Editing a minibinder against a YdhG-like domain-containing protein

The starting design is a helical, 70-residue minibinder modelled against a YdhG-like domain-containing protein from the Terrabacteria group. All structures and outcomes here are computed predictions, not laboratory measurements.

Target: MPDLPAVHAELRRRLSVHEDAFLVSDNLTDANTAASHKVDEPSPDTYVLLGAPTDRYPDGQLFASVRIGKRYVSYHLMSVYMSPEEPTISPELTRRRQGKSCFNFTRVDDALFDELADLTDRGRDLYEAEGLLRR

Starting design: SKEKEEIKKKIEEVFKKVGKIKFSEALSELVKLAEKYVEIEGDSEEIKKFLYKNFPGYPQLVDFIVFLIN

Folding the sequences together gives this model.
Amino acid sequence: MPDLPAVHAELRRRLSVHEDAFLVSDNLTDANTAASHKVDEPSPDTYVLLGAPTDRYPDGQLFASVRIGKRYVSYHLMSVYMSPEEPTISPELTRRRQGKSCFNFTRVDDALFDELADLTDRGRDLYEAEGLLRR
Amino acid sequence: SKEKEEIKKKIEEVFKKVGKIKFSEALSELVKLAEKYVEIEGDSEEIKKFLYKNFPGYPQLVDFIVFLIN
């Protein structure tokens, strides 16, 4: 059985370097996500970084989130929609990509997590350039 | 089943309202419908494939739904 809590913990740890610039939430039930059915569960399933409020996201524009799902841990990076070009990422990371903004994992992979962290760093730069950091 | 087809039709109706209602309202309604589909089917793969196939013009909304039901 995959060790999903270990995967979640490692992705959360790497993502947490950005907590100085975003609102931390461990609950997806706010107006930004509206639909979380995890409101009564402990926060270990979900870790959220929210940027500044916008018309589309009045409680904060999602930057990134990590969630324990049924089969894998999912990483959601909203900054991928802000670039006009597809991100340059390895074939290995591409195989973990779902849609445009989600990446799914069943095990810790330091090389893939390093690559994802670099992509996330570039995403933070885009949020900063657009005035979307949350101070 | 007839229930699953009805859910797909309701999902299509919500997507017709995208841009006319708040993003959070559309997301909330769609996730509830998708989760109902998952309850009937016992697994999320079919509804995820349906969403990607039928709504390629709404990548942010579809990715968010899929993220929340994964």

The binder's fourth helix supplies much of the interface. Its F67 lies across strand residues of the target, including S65, S74 and H76, while its D63 hydrogen-bonds to target Y81, S101 and the backbone of K100. The binder's terminal N70 meets target Y72, its third helix reaches the target loop around Q98, and its second helix rests against target T33, H37, R56 and Y57.

1. Q60I+F64L is a far better predicted binder than the start. In the fourth helix, isoleucine gives up glutamine's hydrogen bond to target R56 and lies against M78 as well as Y81. The smaller L64 keeps target H76 but leaves T33 and L62. A better hydrophobic fit is plausible, though neither edit is isolated. This mutant becomes the running best.

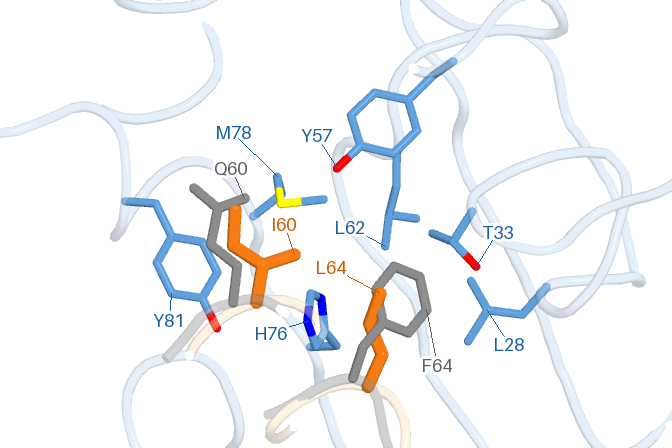
Q60I+F64L near target H76, M78 and Y81, with old side chains gray, new ones orange and target residues blue. Throughout, dashed lines are the polar contacts of just the one model drawn; the description keeps to bonds found in a majority of the models.

2. S24A+F67L+N70I is predicted to be very harmful. The mutant cannot be placed reliably, so its contacts are unknown. The edits shrink the side chain covering the target's strands and remove the amide that hydrogen-bonds to target S74, Q98 and N104. Either may matter more than losing binder S24, which only grazes the surface.

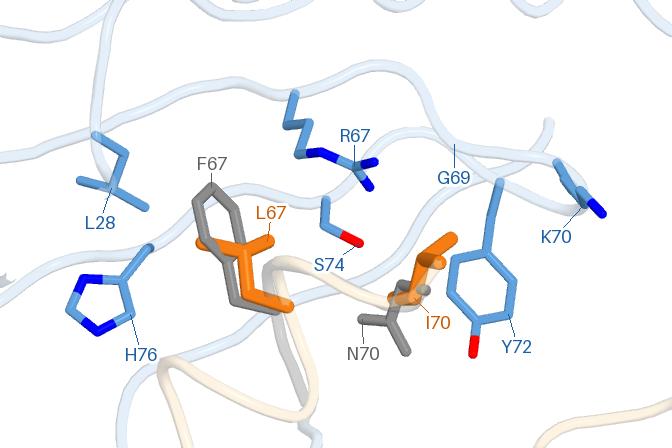
F67L+N70I laid onto the earlier design's pose, beside target Y72, S74 and H76.

3. E35R+V66S is expected to enhance affinity. On the second helix, E35 has no stable partner, whereas arginine forms a salt bridge with target D40 and a hydrogen bond to the V39 backbone, despite the target's positive R67 nearby. In the fourth helix, serine touches target Q98 more lightly than valine. Either edit could be responsible, and both are carried forward.

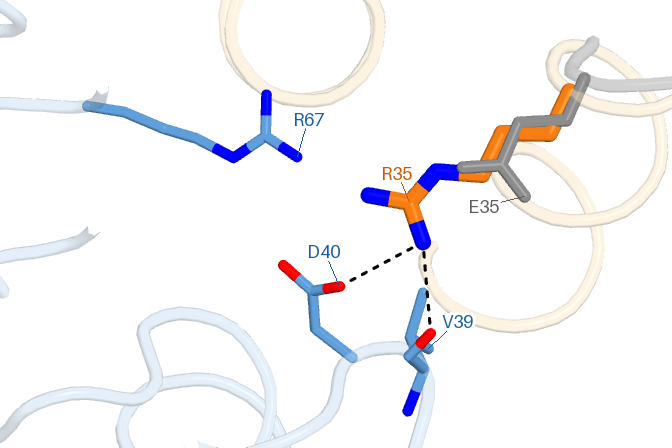
E35R with target V39, D40 and R67.

4. F23Y+F67L is a much poorer predicted binder than the running best. Y23, on the second helix, keeps target R56 but loses Y57. L67 still reaches target H76 and C102 but no longer covers L28, S65, S74 or Y75, suggesting that leucine cannot replace a broad, flat ring here.

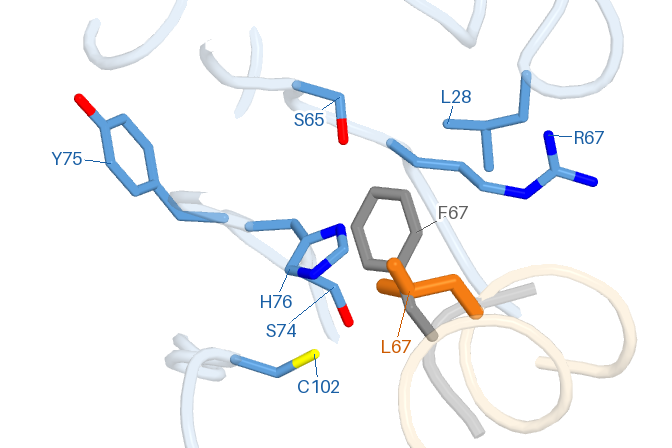
F67L among target L28, S65, S74, H76 and C102.

5. L27S+D63S is expected to reduce affinity sharply. No dependable bound arrangement emerges. In the running best, L27 rests on target T33, and D63 hydrogen-bonds to target Y81 and the K100–S101 loop. A carboxylate suits backbone NH groups, and the shorter, neutral serine probably cannot sustain that network.

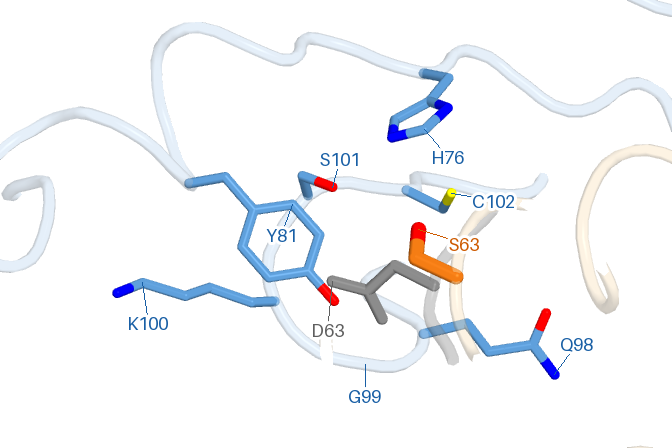
D63S beside target Y81, K100 and S101.

6. E25M+F67V is predicted to be harmful. Methionine gives the second helix a new contact with target H37, while V67 stays on the target's strands but loses S65 and Y75. The reduced coverage is the likelier cost.

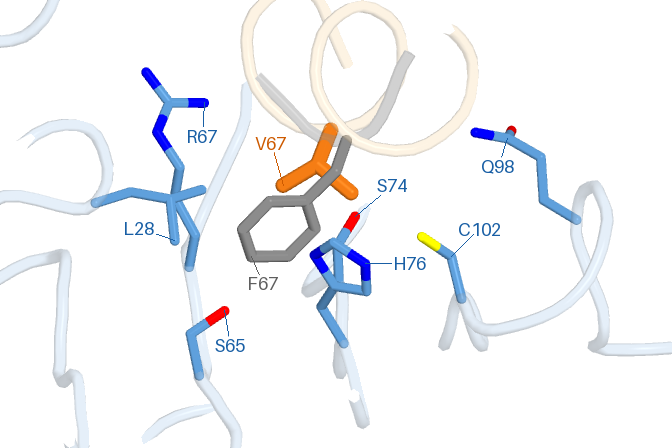
F67V with target L28, S65, S74 and H76.

7. F23E+K48Q+P59L is a better predicted binder. E23 exchanges ring contacts with target R56 and Y57 for a salt bridge to R56. In the third helix, Q48 keeps lysine's hydrogen bond to target Q98 and adds one to Y72. L59, in the fourth, leans on target K100, replacing proline's backbone bond to target Y81. Improved polar pairing may contribute, and all three edits join the running best.

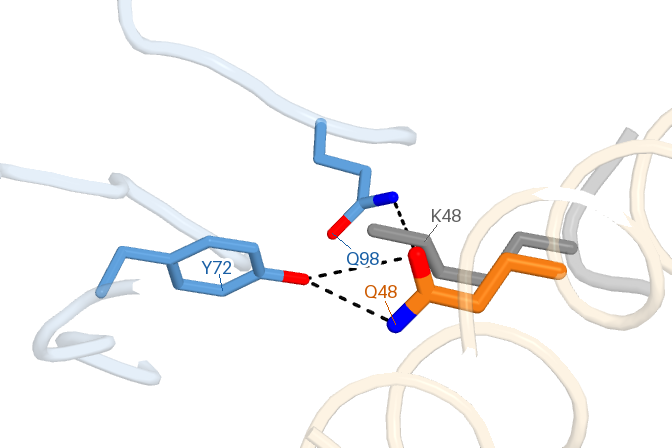
K48Q beside target Y72 and Q98.

8. With Q48S+I60Q, affinity is expected to fall. Serine appears too short for the hydrogen bonds that Q48 makes to target Y72 and Q98. The restored Q60 keeps target Y81 and bonds to Y57, but returns a polar group to a largely hydrophobic patch.

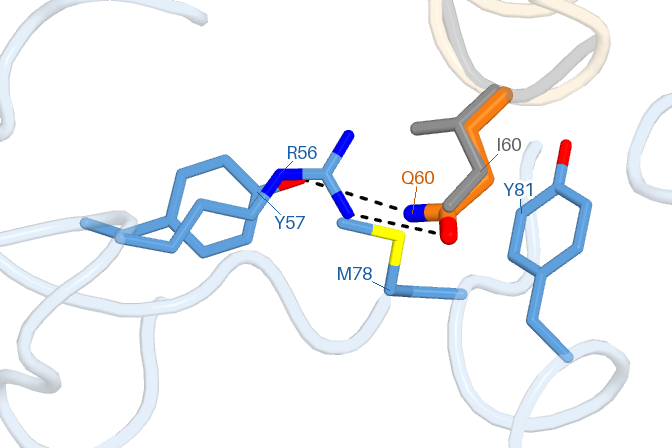
I60Q near target Y57, M78 and Y81.

9. R35K+S66V yields a poorer predicted binder. Lysine loses arginine's links to target V39 and D40 while staying near the like-charged target R67. Valine lacks the hydroxyl of S66, which in the running best now hydrogen-bonds to target Q98. The two losses cannot be separated here.

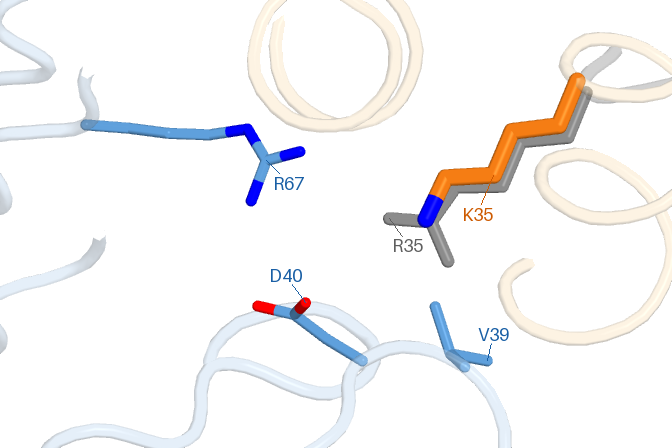
R35K with target V39, D40 and R67.

10. Y52F+I60F is predicted to be harmful. On the third helix, F52 keeps tyrosine's contacts with target Q98 and G99, and F60 touches target M78 in addition to Y81. These contacts do not explain the decline.

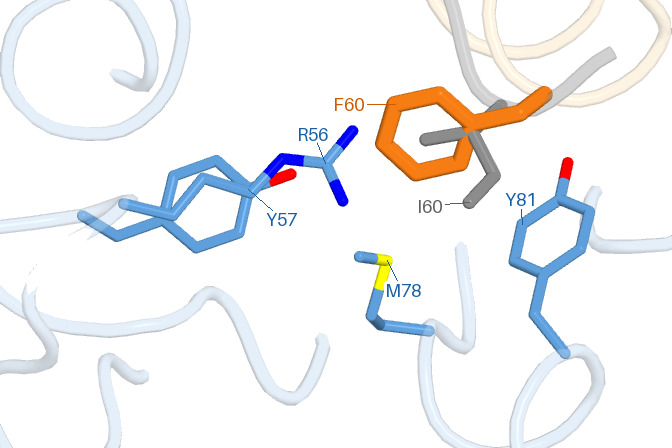
I60F near target R56, Y57, M78 and Y81.

11. D43E+N70W is expected to reduce affinity greatly. The longer E43, in a binder loop, gains a salt bridge with target R71. Tryptophan retains target G69 but loses asparagine's packing against target Y72 and its bond to that backbone. The terminus may need a compact polar group.

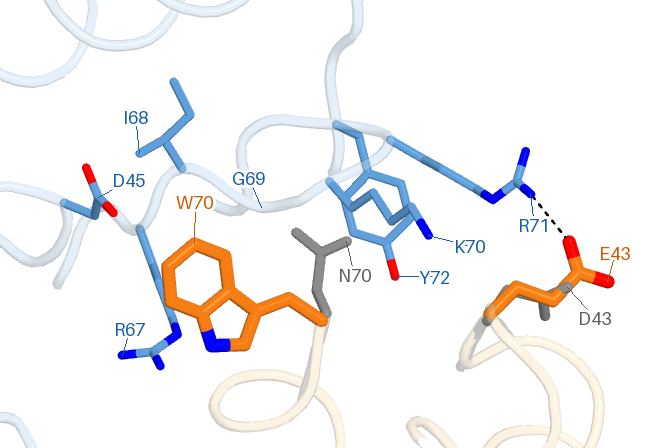
D43E+N70W beside target G69, R71 and Y72.

12. R35K+Q48I+I60L is a far poorer predicted binder. Lysine keeps the salt bridge to target D40 this time, though not the V39 bond, and L60 still meets target Y81. The clearest chemical loss is at binder position 48, where isoleucine cannot hydrogen-bond to target Y72 or Q98.

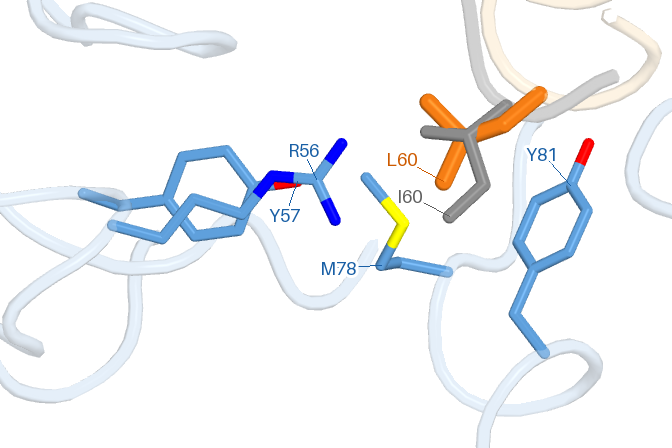
I60L near target Y57, M78 and Y81.

13. R35N+L64R is predicted to be strongly harmful. N35 loses arginine's partners and finds no lasting replacement. R64 lies against target H76, whereas leucine in the running best touches target L28. Bringing a charge into this partly hydrophobic area may be costly, and binder N70 also loses its bond to the target Y72 backbone.

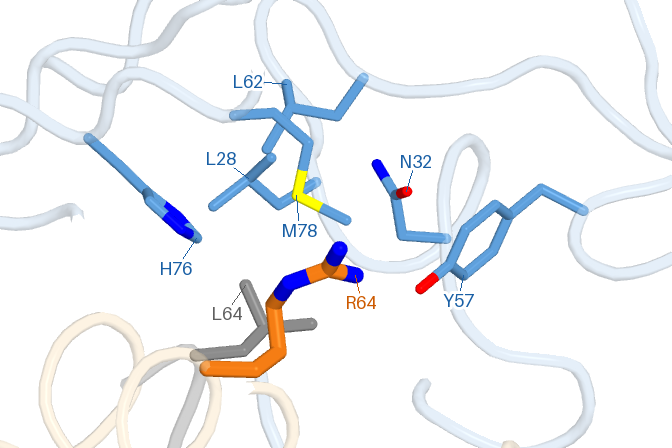
L64R among target L28, L62, H76 and M78.

14. S24Q+R35Y+L68D is expected to reduce affinity. Q24 loses the hydrogen bond that serine now makes to the target T33 backbone, and Y35 trades arginine's polar links for contact with target K38. D68, in the fourth helix, gains a bond to target T33 but sets a charge against the target's nonpolar L28, a plausible penalty.

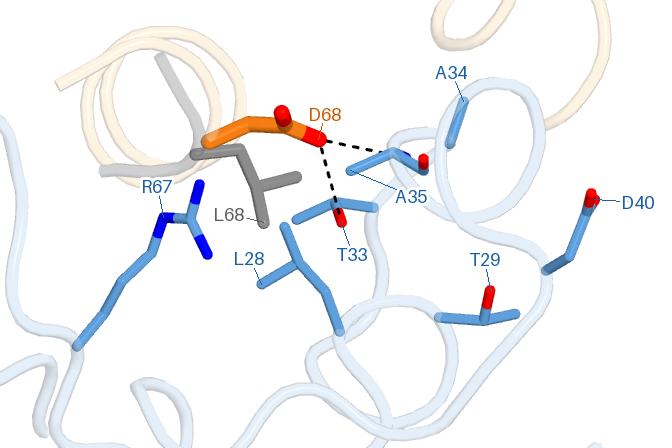
L68D with target L28, T33 and R67.

15. L27F+R35Y is predicted to be harmless but no improvement, so the running best stands. F27, like leucine, only brushes target T33. Tyrosine gives up target V39 and D40 and hydrogen-bonds to target R67, where relief of charge repulsion may offset the loss.

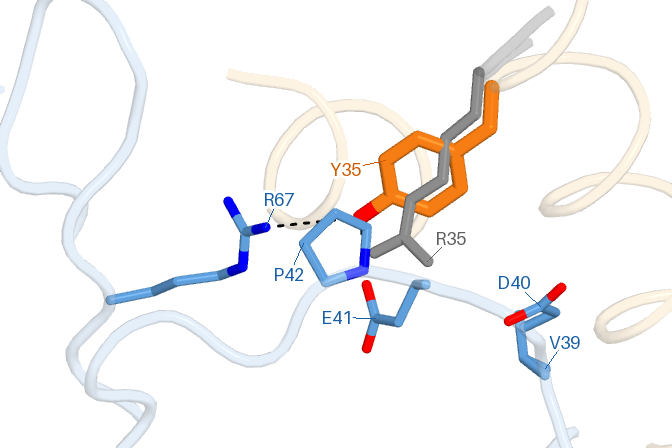
R35Y beside target V39, D40 and R67.

16. Y52F+L64I makes a poorer predicted binder. F52 again retains target Q98 and G99, while binder position 64 shifts from target L28 to H76. Isoleucine's branching may fit the helix less well, although a second setback involving Y52F also hints that the hydroxyl matters.

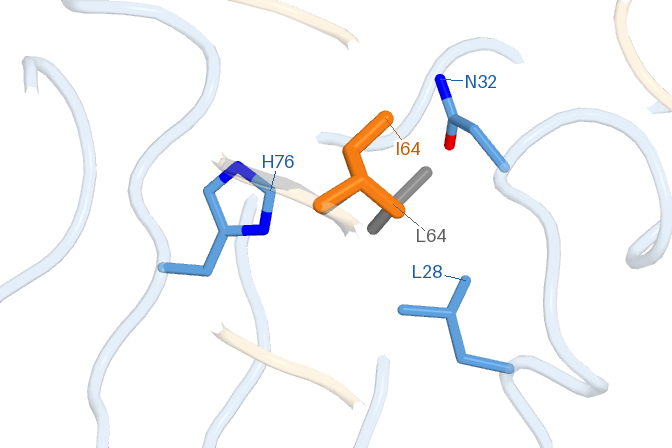
L64I near target L28, N32 and H76.

17. Q48I+L59S+N70Q is predicted to be very harmful. I48 again forfeits the hydrogen bonds to target Y72 and Q98. S59 leaves target K100 for a backbone bond to Y81, and the longer Q70 bonds to target Y72 and S74 but loses G69 and the Y72 backbone. The new bonds apparently do not compensate.

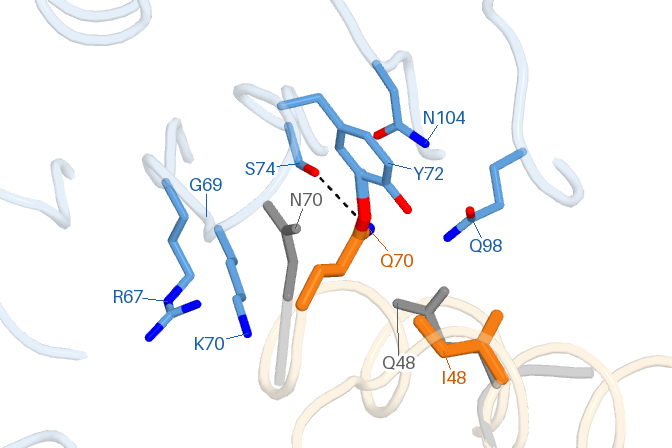
Q48I+N70Q with target G69, Y72, S74 and Q98.

18. L27F+R35V is expected to leave affinity about unchanged and is not carried forward. F27 only skims target T29 and N32, and V35 makes no persistent contact. Unless F27 compensates in some unseen way, arginine's salt bridge to target D40 brings little net benefit.

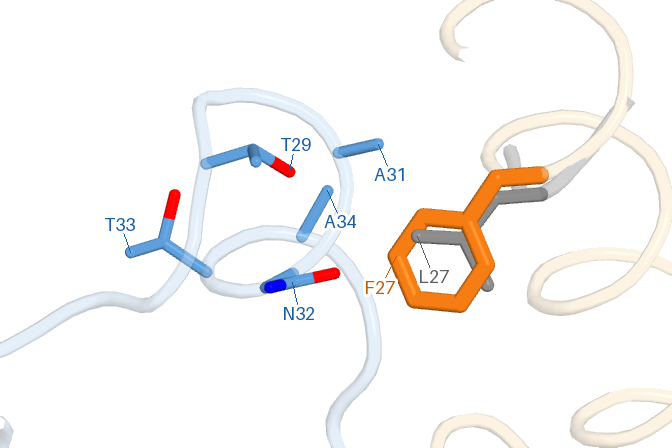
L27F near target T29, N32 and T33.

19. D43P+Q48G is a much poorer predicted binder. Proline loses only a faint contact with target R71, but glycine removes the side chain linking target Y72 and Q98. Glycine may also loosen the third helix, and proline may distort the loop before it.

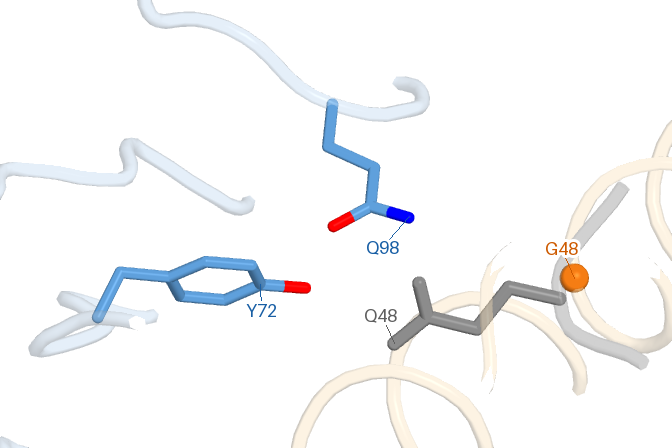
Q48G beside target Y72 and Q98.

The best design overall is mutant 7, which carries F23E+E35R+K48Q+P59L+Q60I+F64L+V66S and is a far better predicted binder than the start, with a confidently modelled interface.

Final design: SKEKEEIKKKIEEVFKKVGKIKESEALSELVKLARKYVEIEGDSEEIQKFLYKNFPGYLILVDLISFLIN

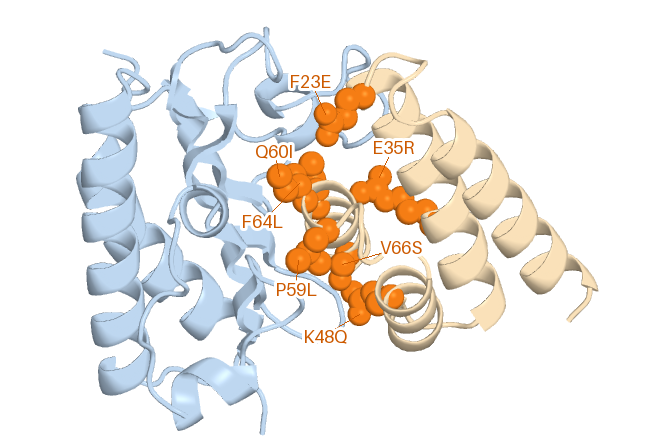
The final complex, with the target pale blue, the binder pale orange and side chains that differ from the start as orange spheres.

The predictions favor a fourth helix that combines hydrophobic coverage with well-placed polar groups. Binder F67 spreads an aromatic ring over the target's strands, and binder D63 offers a carboxylate to target Y81 and the K100–S101 backbone. Around them, the favored side chains are aliphatic: I60 against target Y81, L59 against target K100, and L64 and L68 against target L28.

Beside this core, the predictions favor neutral hydrogen-bonding residues: Q48 reaching target Y72 and Q98, S66 and Y52 beside target Q98, and a compact N70 at the target Y72 backbone. An acidic E23 complements target R56. Binder positions 27 and 35 appear more forgiving, even though R35 makes a salt bridge.

Because every mutant combines edits, these preferences remain inferences. On that footing, the predictions argue against shrinking binder F67 or D63, placing a charge at 64 or 68, enlarging N70, or making position 48 short or nonpolar.